The target was an acetyltransferase: MSEADKMCAGQYYNPDDKELVKMRVAARLLSEKFNRTSALKLKKRTRILKSLLGKCGKNIYIEPTFNCDYGSNIYIGKNFFANFGLIILDAAEVRIGDNCFIAPQVGIYTATHPIDEQERIQRICYAKPIYIGDSCWIGGHVTINPGVTLGNNVVVASGAVVTKSFGDNVIIAGNPAKIIRHIEPANSVSPAK

The starting binder was a nanobody (VHH): QVQLVESGGGSVQAGGSLRLSCAASGNLSNIIVAGWFRQAPGKEREGVAALYTFDGSPYYADSVKGRFTVSLDNAKNTVYLQMNSLKPEDTALYYCAASESPALYRHLDPEKVNYWGQGTQVTVSA

Predicted structure:
């Protein structure tokens, strides 16, 4: 298996593999162009994002700076808004639903290293996908850790560190993040849930 | 705004070689991946090889790895496909492709292609 295949399979991989390095360079060329594109050139900003991201819906807007590892593993729904300083480390898949708002300086990190010292000093990485449902509001300076799934209509308070998954219709806060409130009772749940 | 023109197709016996060329013109400033796709009769268009335009780093489909070489001549804005050890299964209409998306490189997904050439026929007889 190539290192790119190992990465996509969630196995230990070497990020210094030549193919992986070139894939990140290719993405960086686009993110650099995006980040230096004038605020008056909104169509150009959108065109670059559509080329960089794996998939995106209509009416997306991302403020510079935006940085990612690959771009091609990022899938975003419609009506997405992200403020300044969004970072997505997409060694594994990142999927974000419709109508999501991301406040400034949010980090979404699929990639990590082993805690074991010997494995870590050999530059071993692995990655776990992150899924964020529809209608989520992610507060400023939030970190979302590898393998987290958030449901629909989740509010993440500013400064939170999200280390585990949460279902629909909650407000989560703190480090580690925990439920501080349920969004009730005007919040309908889909009949299929 | 980008035009791609293939040449070099033809007929050859199995074990033979051909070299395809794709001359690119127009505004190439946003093109980050170039490569080749093929379509055999009754089959879907499939990726063959691609390269990053910034350094020529190649990627190959498993079916052609070791037999085909993709390359770029920046001075001529021309992408080549050297096809060696040709098999009857390589018979297809070959298309040049160019993309503004880095995702084309490894995934060889035709939906990521922004510009197509007209195609050039390659026929490999047993």
């Amino acid at each position: 298996m190539s290192e790119a295949d190992k990465m996509c399979a969630g196995q230990y991989y070497n990020p210094d593999d030549k193919e992986l390095v070139k894939m990140r360079v290719a993405a960086r060329l686009l993110s650099e162009k995006f980040n230096r594109t004038s605020a008056l050139k909104l169509k150009k900003r959108t065109r670059i994002l559509k080329s960089l991201l794996g998939k995106c819906g209509k009416n997306i807007y991302i403020e510079p700076t935006f940085n990612c590892d690959y771009g091609s593993n990022i899938y975003i729904g419609k009506n997405f808004f992200a403020n300044f300083g969004l970072i997505i480390l997409d060694a594994a898949e990142v999927r974000i639903g419709d109508n999501c708002f991301i406040a400034p300086q949010v980090g979404i990190y699929t990639a990590t290293h082993p805690i074991d010292e010997q494995e870590r000093i050999q530059r071993i990485c692995y990655a776990k996908p992150i899924y964020i449902g529809d209608s989520c509001w992610i507060g400023g300076h939030v970190t979302i850790n590898p393998g987290v799934t958030l449901g629909n209509n989740v509010v993440v308070a500013s400064g939170a560190v999200v280390t585990k998954s949460f279902g629909d219709n909650v407000i989560i806060a703190g480090n580690p993040a925990k439920i501080i409130r349920h969004i009730e009772p005007a919040n309908s749940v889909s009949p299929a849930k | 705004q980008v035009q791609l023109v293939e040449s070099g197709g033809g007929s050859v016996q199995a074990g033979g070689s051909l070299r395809l060329s794709c001359a690119a013109s127009g505004n190439l400033s946003n093109i980050i991946v170039a490569g080749w796709f093929r379509q055999a009769p009754g089959k879907e268009r499939e990726g063959v090889a691609a390269l990053y335009t910034f350094d020529g780093s190649p990627y190959y489909a498993d079916s052609v790895k070791g037999r085909f070489t993709v390359s770029l001549d920046n001075a001529k804005n021309t992408v080549y496909l050297q096809m060696n050890s040709l098999k009857p299964e390589d018979t297809a209409l070959y298309y040049c492709a160019a993309s503004e998306s880095p995702a084309l490189y490894r995934h060889l997904d035709p939906e990521k292609v922004n510009y197509w050439g007209q195609g050039t026929q390659v026929t490999v007889s047993a």

Residues are numbered sequentially along each chain, not by an antibody scheme. The site centred on a helical stretch of the target from K18 to K33, where M23, V25, A26, A27, L29 and L30 formed a hydrophobic surface between charged ends. The target's R47 to L52 helix, its N-terminal residues and nearby loops completed the site. Nothing was measured in the lab: both the structures and the effect of each change were computed.

The starting nanobody covered the central helix with I32 of CDR1, Y52 and F54 of CDR2, and P102 of CDR3. Around them, its D55 formed a salt bridge with target K22, its E100 with target R47, and its R106 with target D5 and E19. This design was the first reference, meaning the best design so far, from which each variant was made and against which it was judged.

The binder with D55R was predicted to be a far weaker hit than the reference. The CDR2 aspartate had paired with target K22, and with arginine there the nanobody could no longer be placed reliably. A positive charge facing the lysine was the likely cause, and D55 stayed.

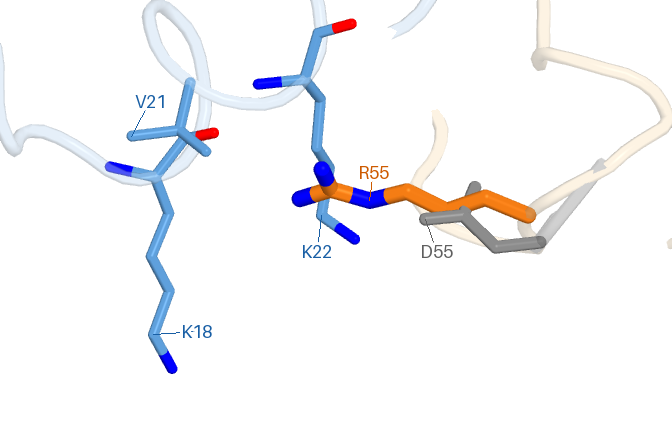
D55R laid onto the earlier design's pose near target K18, V21 and K22, with the old side chain gray, the new one orange and target residues blue. Only one of the repeated predictions is pictured each time, with dashes for its possible hydrogen bonds; the text follows the consensus of the predictions, so the two can differ.

Given P102I, the nanobody was expected to bind the target better. The CDR3 proline had rested on target A26 and L30. Isoleucine lay against target A27, L30 and L52, spanning both helices, and made a main-chain hydrogen bond with the backbone of target S51. Unlike proline, isoleucine has a backbone NH to offer and a side chain that projects outward, and either could have helped. CDR1 contacts also shifted: binder N30 moved from target K33 to R47, and binder I32 from target A26 and L29 to L30. This variant became the reference.

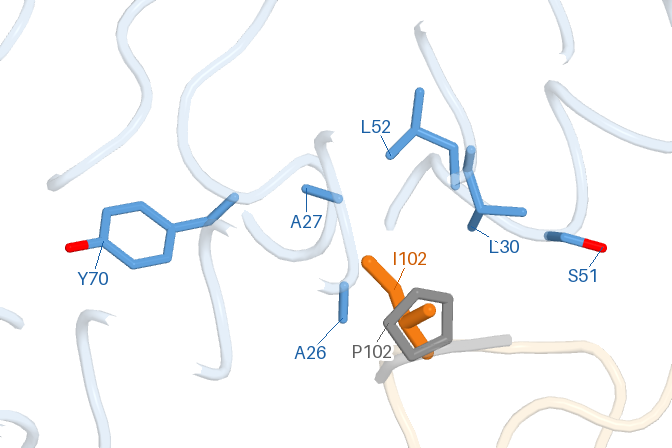
P102I beside target A26, A27, L30, S51 and L52.

Y52F+H107R improved predicted binding. In CDR2, phenylalanine covered target K22, M23 and A26 just as tyrosine had. In CDR3, H107 had made no consistent contact, whereas arginine hydrogen-bonded to target N73, Y75 and the backbone of S72. The long, donor-rich arginine was the more obvious explanation, but neither change was tested alone. Both were carried forward.

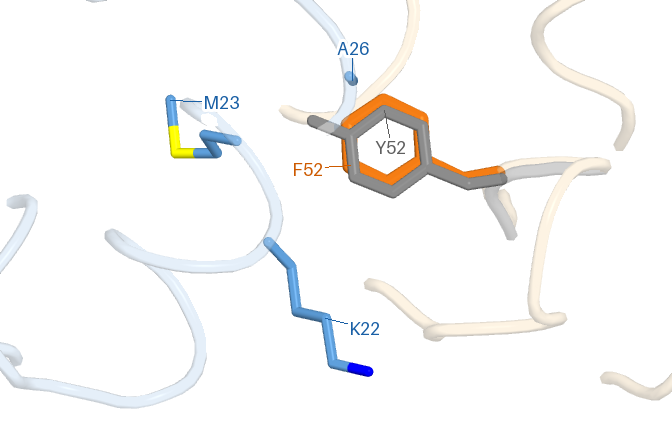
Y52F against target K22, M23 and A26.

The variant with F54L+I102V came out as a far weaker predicted hit. Binder F54 had lain across target V25, A26 and L29, but leucine reached only L29. Valine at binder position 102 kept target L52 and the backbone bond to S51 while losing A27 and L30. Binder F52 also came away from target K22. Trimming both side chains probably left the hydrophobic surface poorly covered, though this pair could not show which change mattered more. Neither was kept.

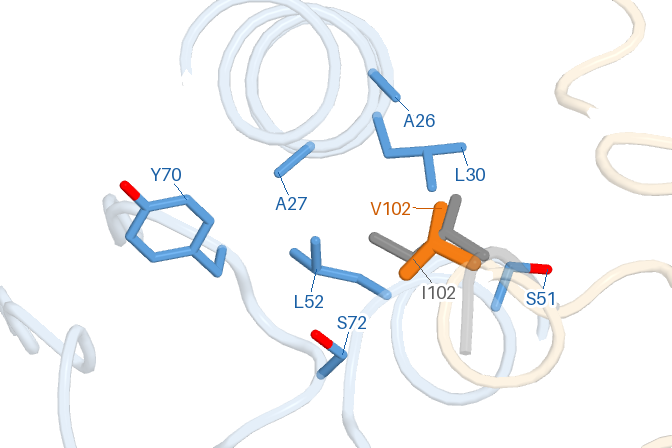
I102V near target A26, A27, L30, S51 and L52.

With I32L, the nanobody was predicted to bind much as before. The CDR1 isoleucine had only grazed target L30, and leucine settled against it more fully, but the salt bridge from binder E100 to target R47 was lost. The gains and losses may have cancelled, and the reference retained I32.

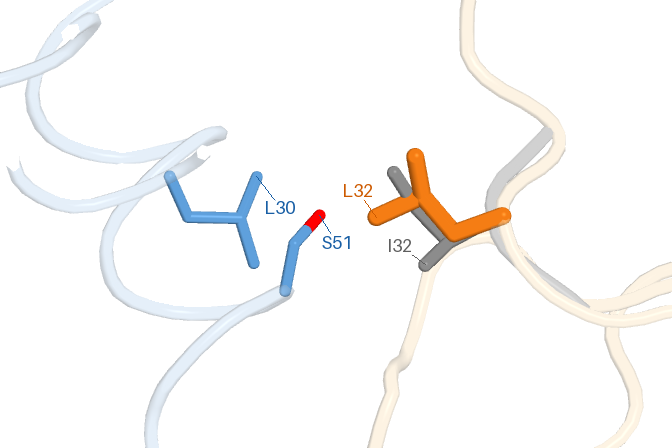
I32L next to target L30 and S51.

F54H+E100S weakened predicted binding. Histidine in CDR2 still met target A26 and L29 but no longer V25. Serine in CDR3 preserved the backbone hydrogen bond to target S51 but could not replace the salt bridge to R47. Binder D55 lost its salt bridge with target K22 as well. Either a more polar ring on a hydrophobic surface or the missing charge pairs could have been responsible, and both changes were dropped.

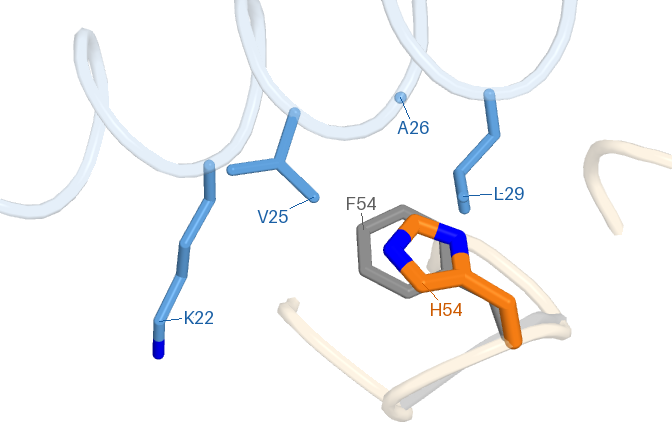
F54H beside target K22, V25, A26 and L29.

The binder carrying F52E was computed to be a far weaker hit, and no dependable placement emerged for it. The ring had covered target K22, M23 and A26. Although glutamate might seem a natural partner for the lysine, it would have put a partly buried charge against methionine and alanine, which probably cost more than any pairing could return. F52 remained.

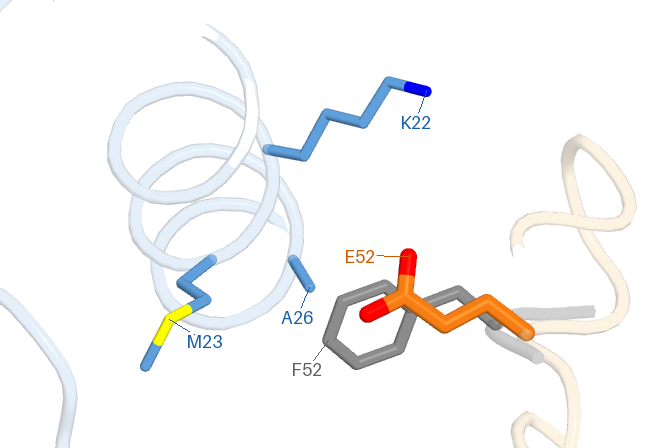
F52E with target K22, M23 and A26.

Given S29E, the nanobody was expected to bind no differently. Serine and glutamate alike only brushed target K33 from this CDR1 position. An opposite charge at the rim seemed to add little when no salt bridge formed, and the reference was unchanged.

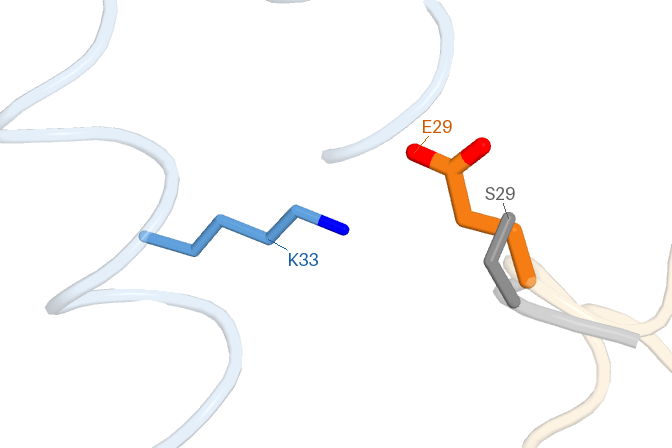
S29E near target K33.

F52I+I102F greatly weakened predicted binding. In the reference, binder F52 had covered target K22, M23 and A26, and binder I102 had fitted against target A27, L30 and L52. The variant's position was too uncertain for new contacts to be read. Removing one ring may have left a gap, and adding the other may have crowded the space between the helices, but these effects could not be separated. The pair was discarded.

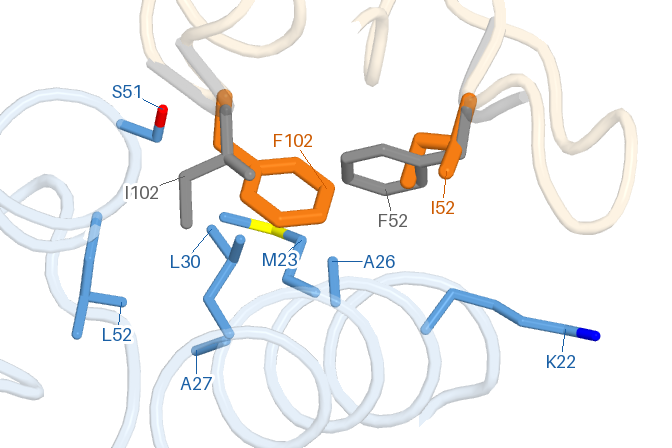
F52I+I102F laid onto the earlier design's pose, with target K22, M23, A26, A27, L30 and L52.

The binder with N30Y was a comparable hit to the reference in the prediction. Tyrosine leaned on target R47 as the CDR1 asparagine had, so the larger side chain found no new partner. N30 was kept.

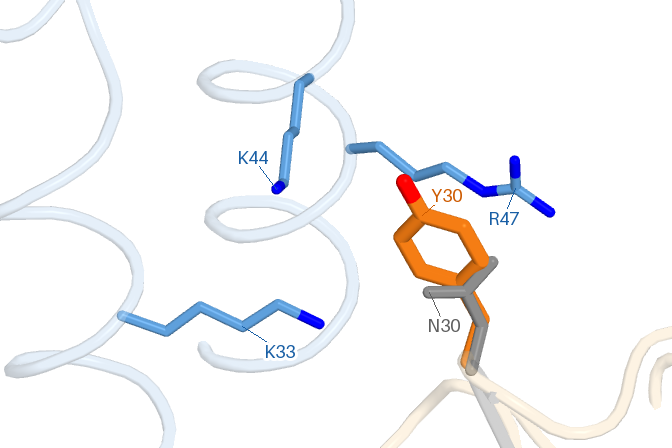
N30Y among target K33, K44 and R47.

With I102M, the nanobody was expected to bind worse. The contacts did not explain this, since methionine kept target A27, L30, L52 and the backbone bond to S51, and even added A26. A flexible chain may have been costlier to fix in place than the β-branched isoleucine, which stayed in the reference.

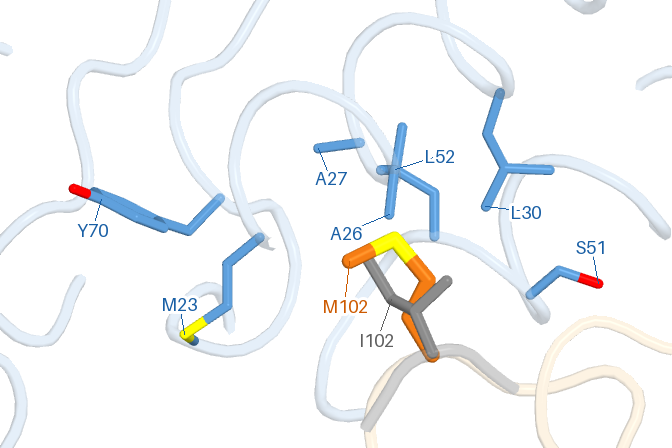
I102M beside target M23, A26, A27, L30, S51 and L52.

F52M+D55E sharply reduced predicted binding. Methionine held on to target K22 but gave up M23 and A26. Glutamate, despite having the same charge as aspartate, lost the salt bridge and scarcely met K22. This suggested that CDR2 depended on shape and length as well as on hydrophobicity and charge, although the share of each change was unknown. Neither was taken forward.

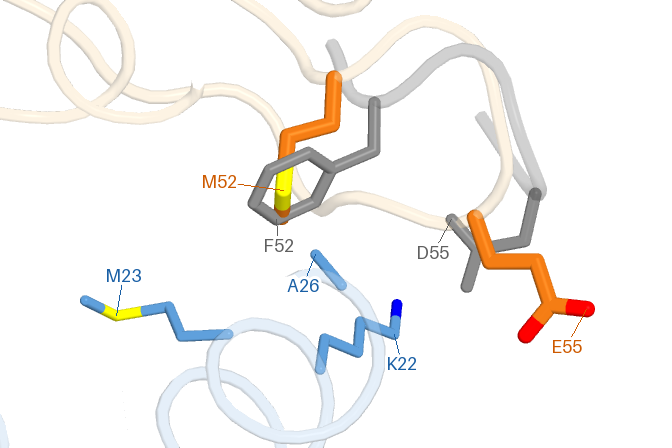
F52M+D55E against target K22, M23 and A26.

The binder with S57F was predicted to be a stronger hit. The CDR2 serine had touched only target K22, whereas phenylalanine spread across K18, E19 and K22. These residues have charged tips, but their aliphatic stems can support a ring, which probably accounted for some of the gain. Binder Y105 also gained packing and a hydrogen bond with target E19, and binder I102 picked up target A26. This variant became the reference.

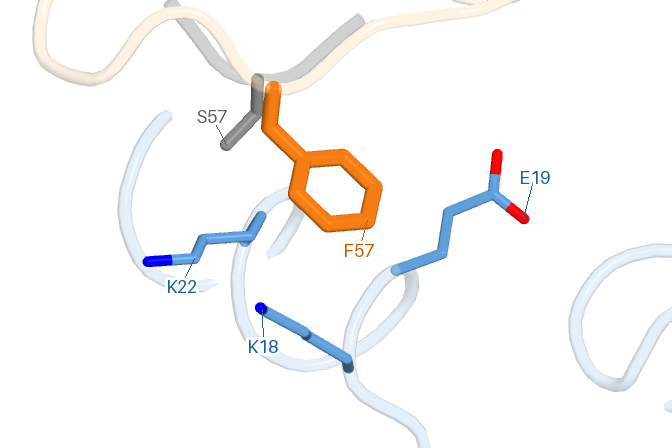
S57F alongside target K18, E19 and K22.

Given I102V alone, the nanobody was expected to bind about as well as the reference. Valine lost target A27 but retained A26, L30, L52 and the backbone bond to S51, so a smaller β-branched residue appeared adequate. This pointed to F54L as the main liability in F54L+I102V, with the caveat that the earlier variant lacked F57. The reference kept I102.

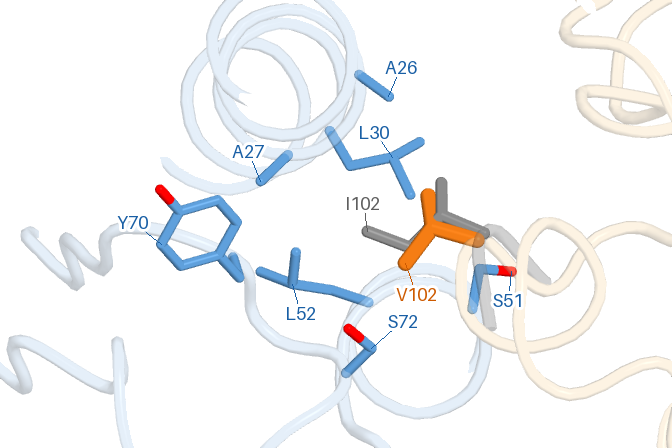
I102V with target A26, A27, L30, S51 and L52.

R106V weakened the computed binding. The CDR3 arginine had lain against target A4 and M23 while forming salt bridges with D5 and E19, and valine retained only M23. Neighbouring binder Y105 also lost its hold on target E19, for which a new contact from binder Y59 apparently did not compensate. This acidic corner seemed to need a long, positive side chain, and R106 stayed.

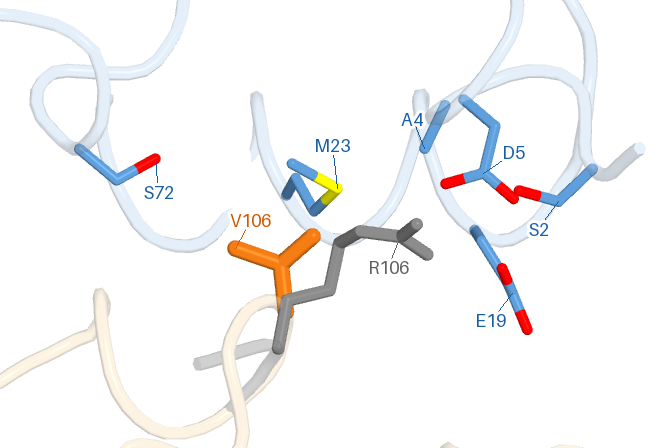
R106V near target A4, D5, E19 and M23.

The variant with F57L was a weaker predicted hit than the reference. Leucine still met target E19 and K22 but fell short of K18. Packing was also lost between binder F52 and target K22, binder I102 and target A26, and binder Y105 and target E19. The broad ring may therefore have helped seat the surrounding interface in a way that leucine could not. F57 was retained.

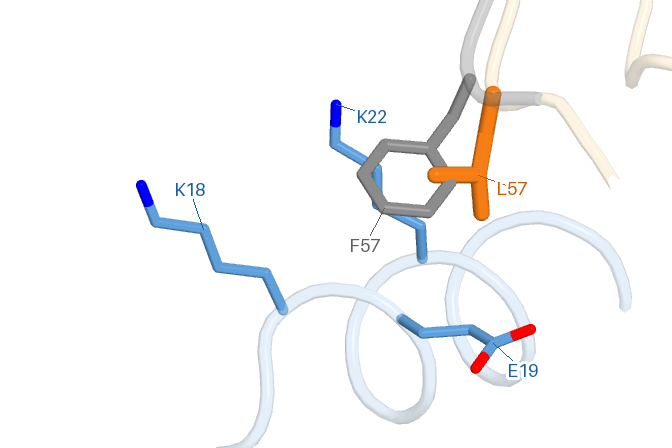
F57L alongside target K18, E19 and K22.

The best design overall carried Y52F+S57F+P102I+H107R. It was predicted to bind far better than the starting nanobody, and its interface was modelled with confidence.

Its sequence was: QVQLVESGGGSVQAGGSLRLSCAASGNLSNIIVAGWFRQAPGKEREGVAALFTFDGFPYYADSVKGRFTVSLDNAKNTVYLQMNSLKPEDTALYYCAASESIALYRRLDPEKVNYWGQGTQVTVSA

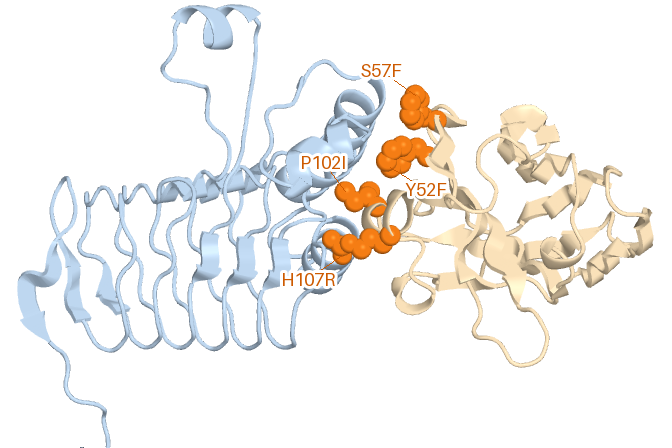
The whole final complex, with the target pale blue, the binder pale orange and the side chains that differ from the start as orange spheres.

Taken together, the predictions favored a binder that covered the target's central helix with well-fitted hydrophobic side chains. In CDR2 that meant aromatic rings: binder position 52 over target K22, M23 and A26, position 54 over target V25, A26 and L29, and position 57 over target K18, E19 and K22. The evidence for position 54 came only from paired changes. In CDR3, position 102 was best served by isoleucine or valine, lying against target L30 and L52 with its backbone bonded to S51.

Around that core, the predictions favored charged residues that reached specific partners, above all binder D55 for target K22 and binder R106 for target D5 and E19. Binder E100, paired with target R47, and binder R107, bonded to target S72 and Y75, fitted the same picture, though neither was tested alone. The changes tried at CDR1 positions 29, 30 and 32 made little predicted difference. The things to avoid in the binder were a positive charge at 55, a negative charge at 52, aliphatic replacements for the CDR2 rings, a short hydrophobic residue at 106, and methionine, or possibly anything bulkier, at 102.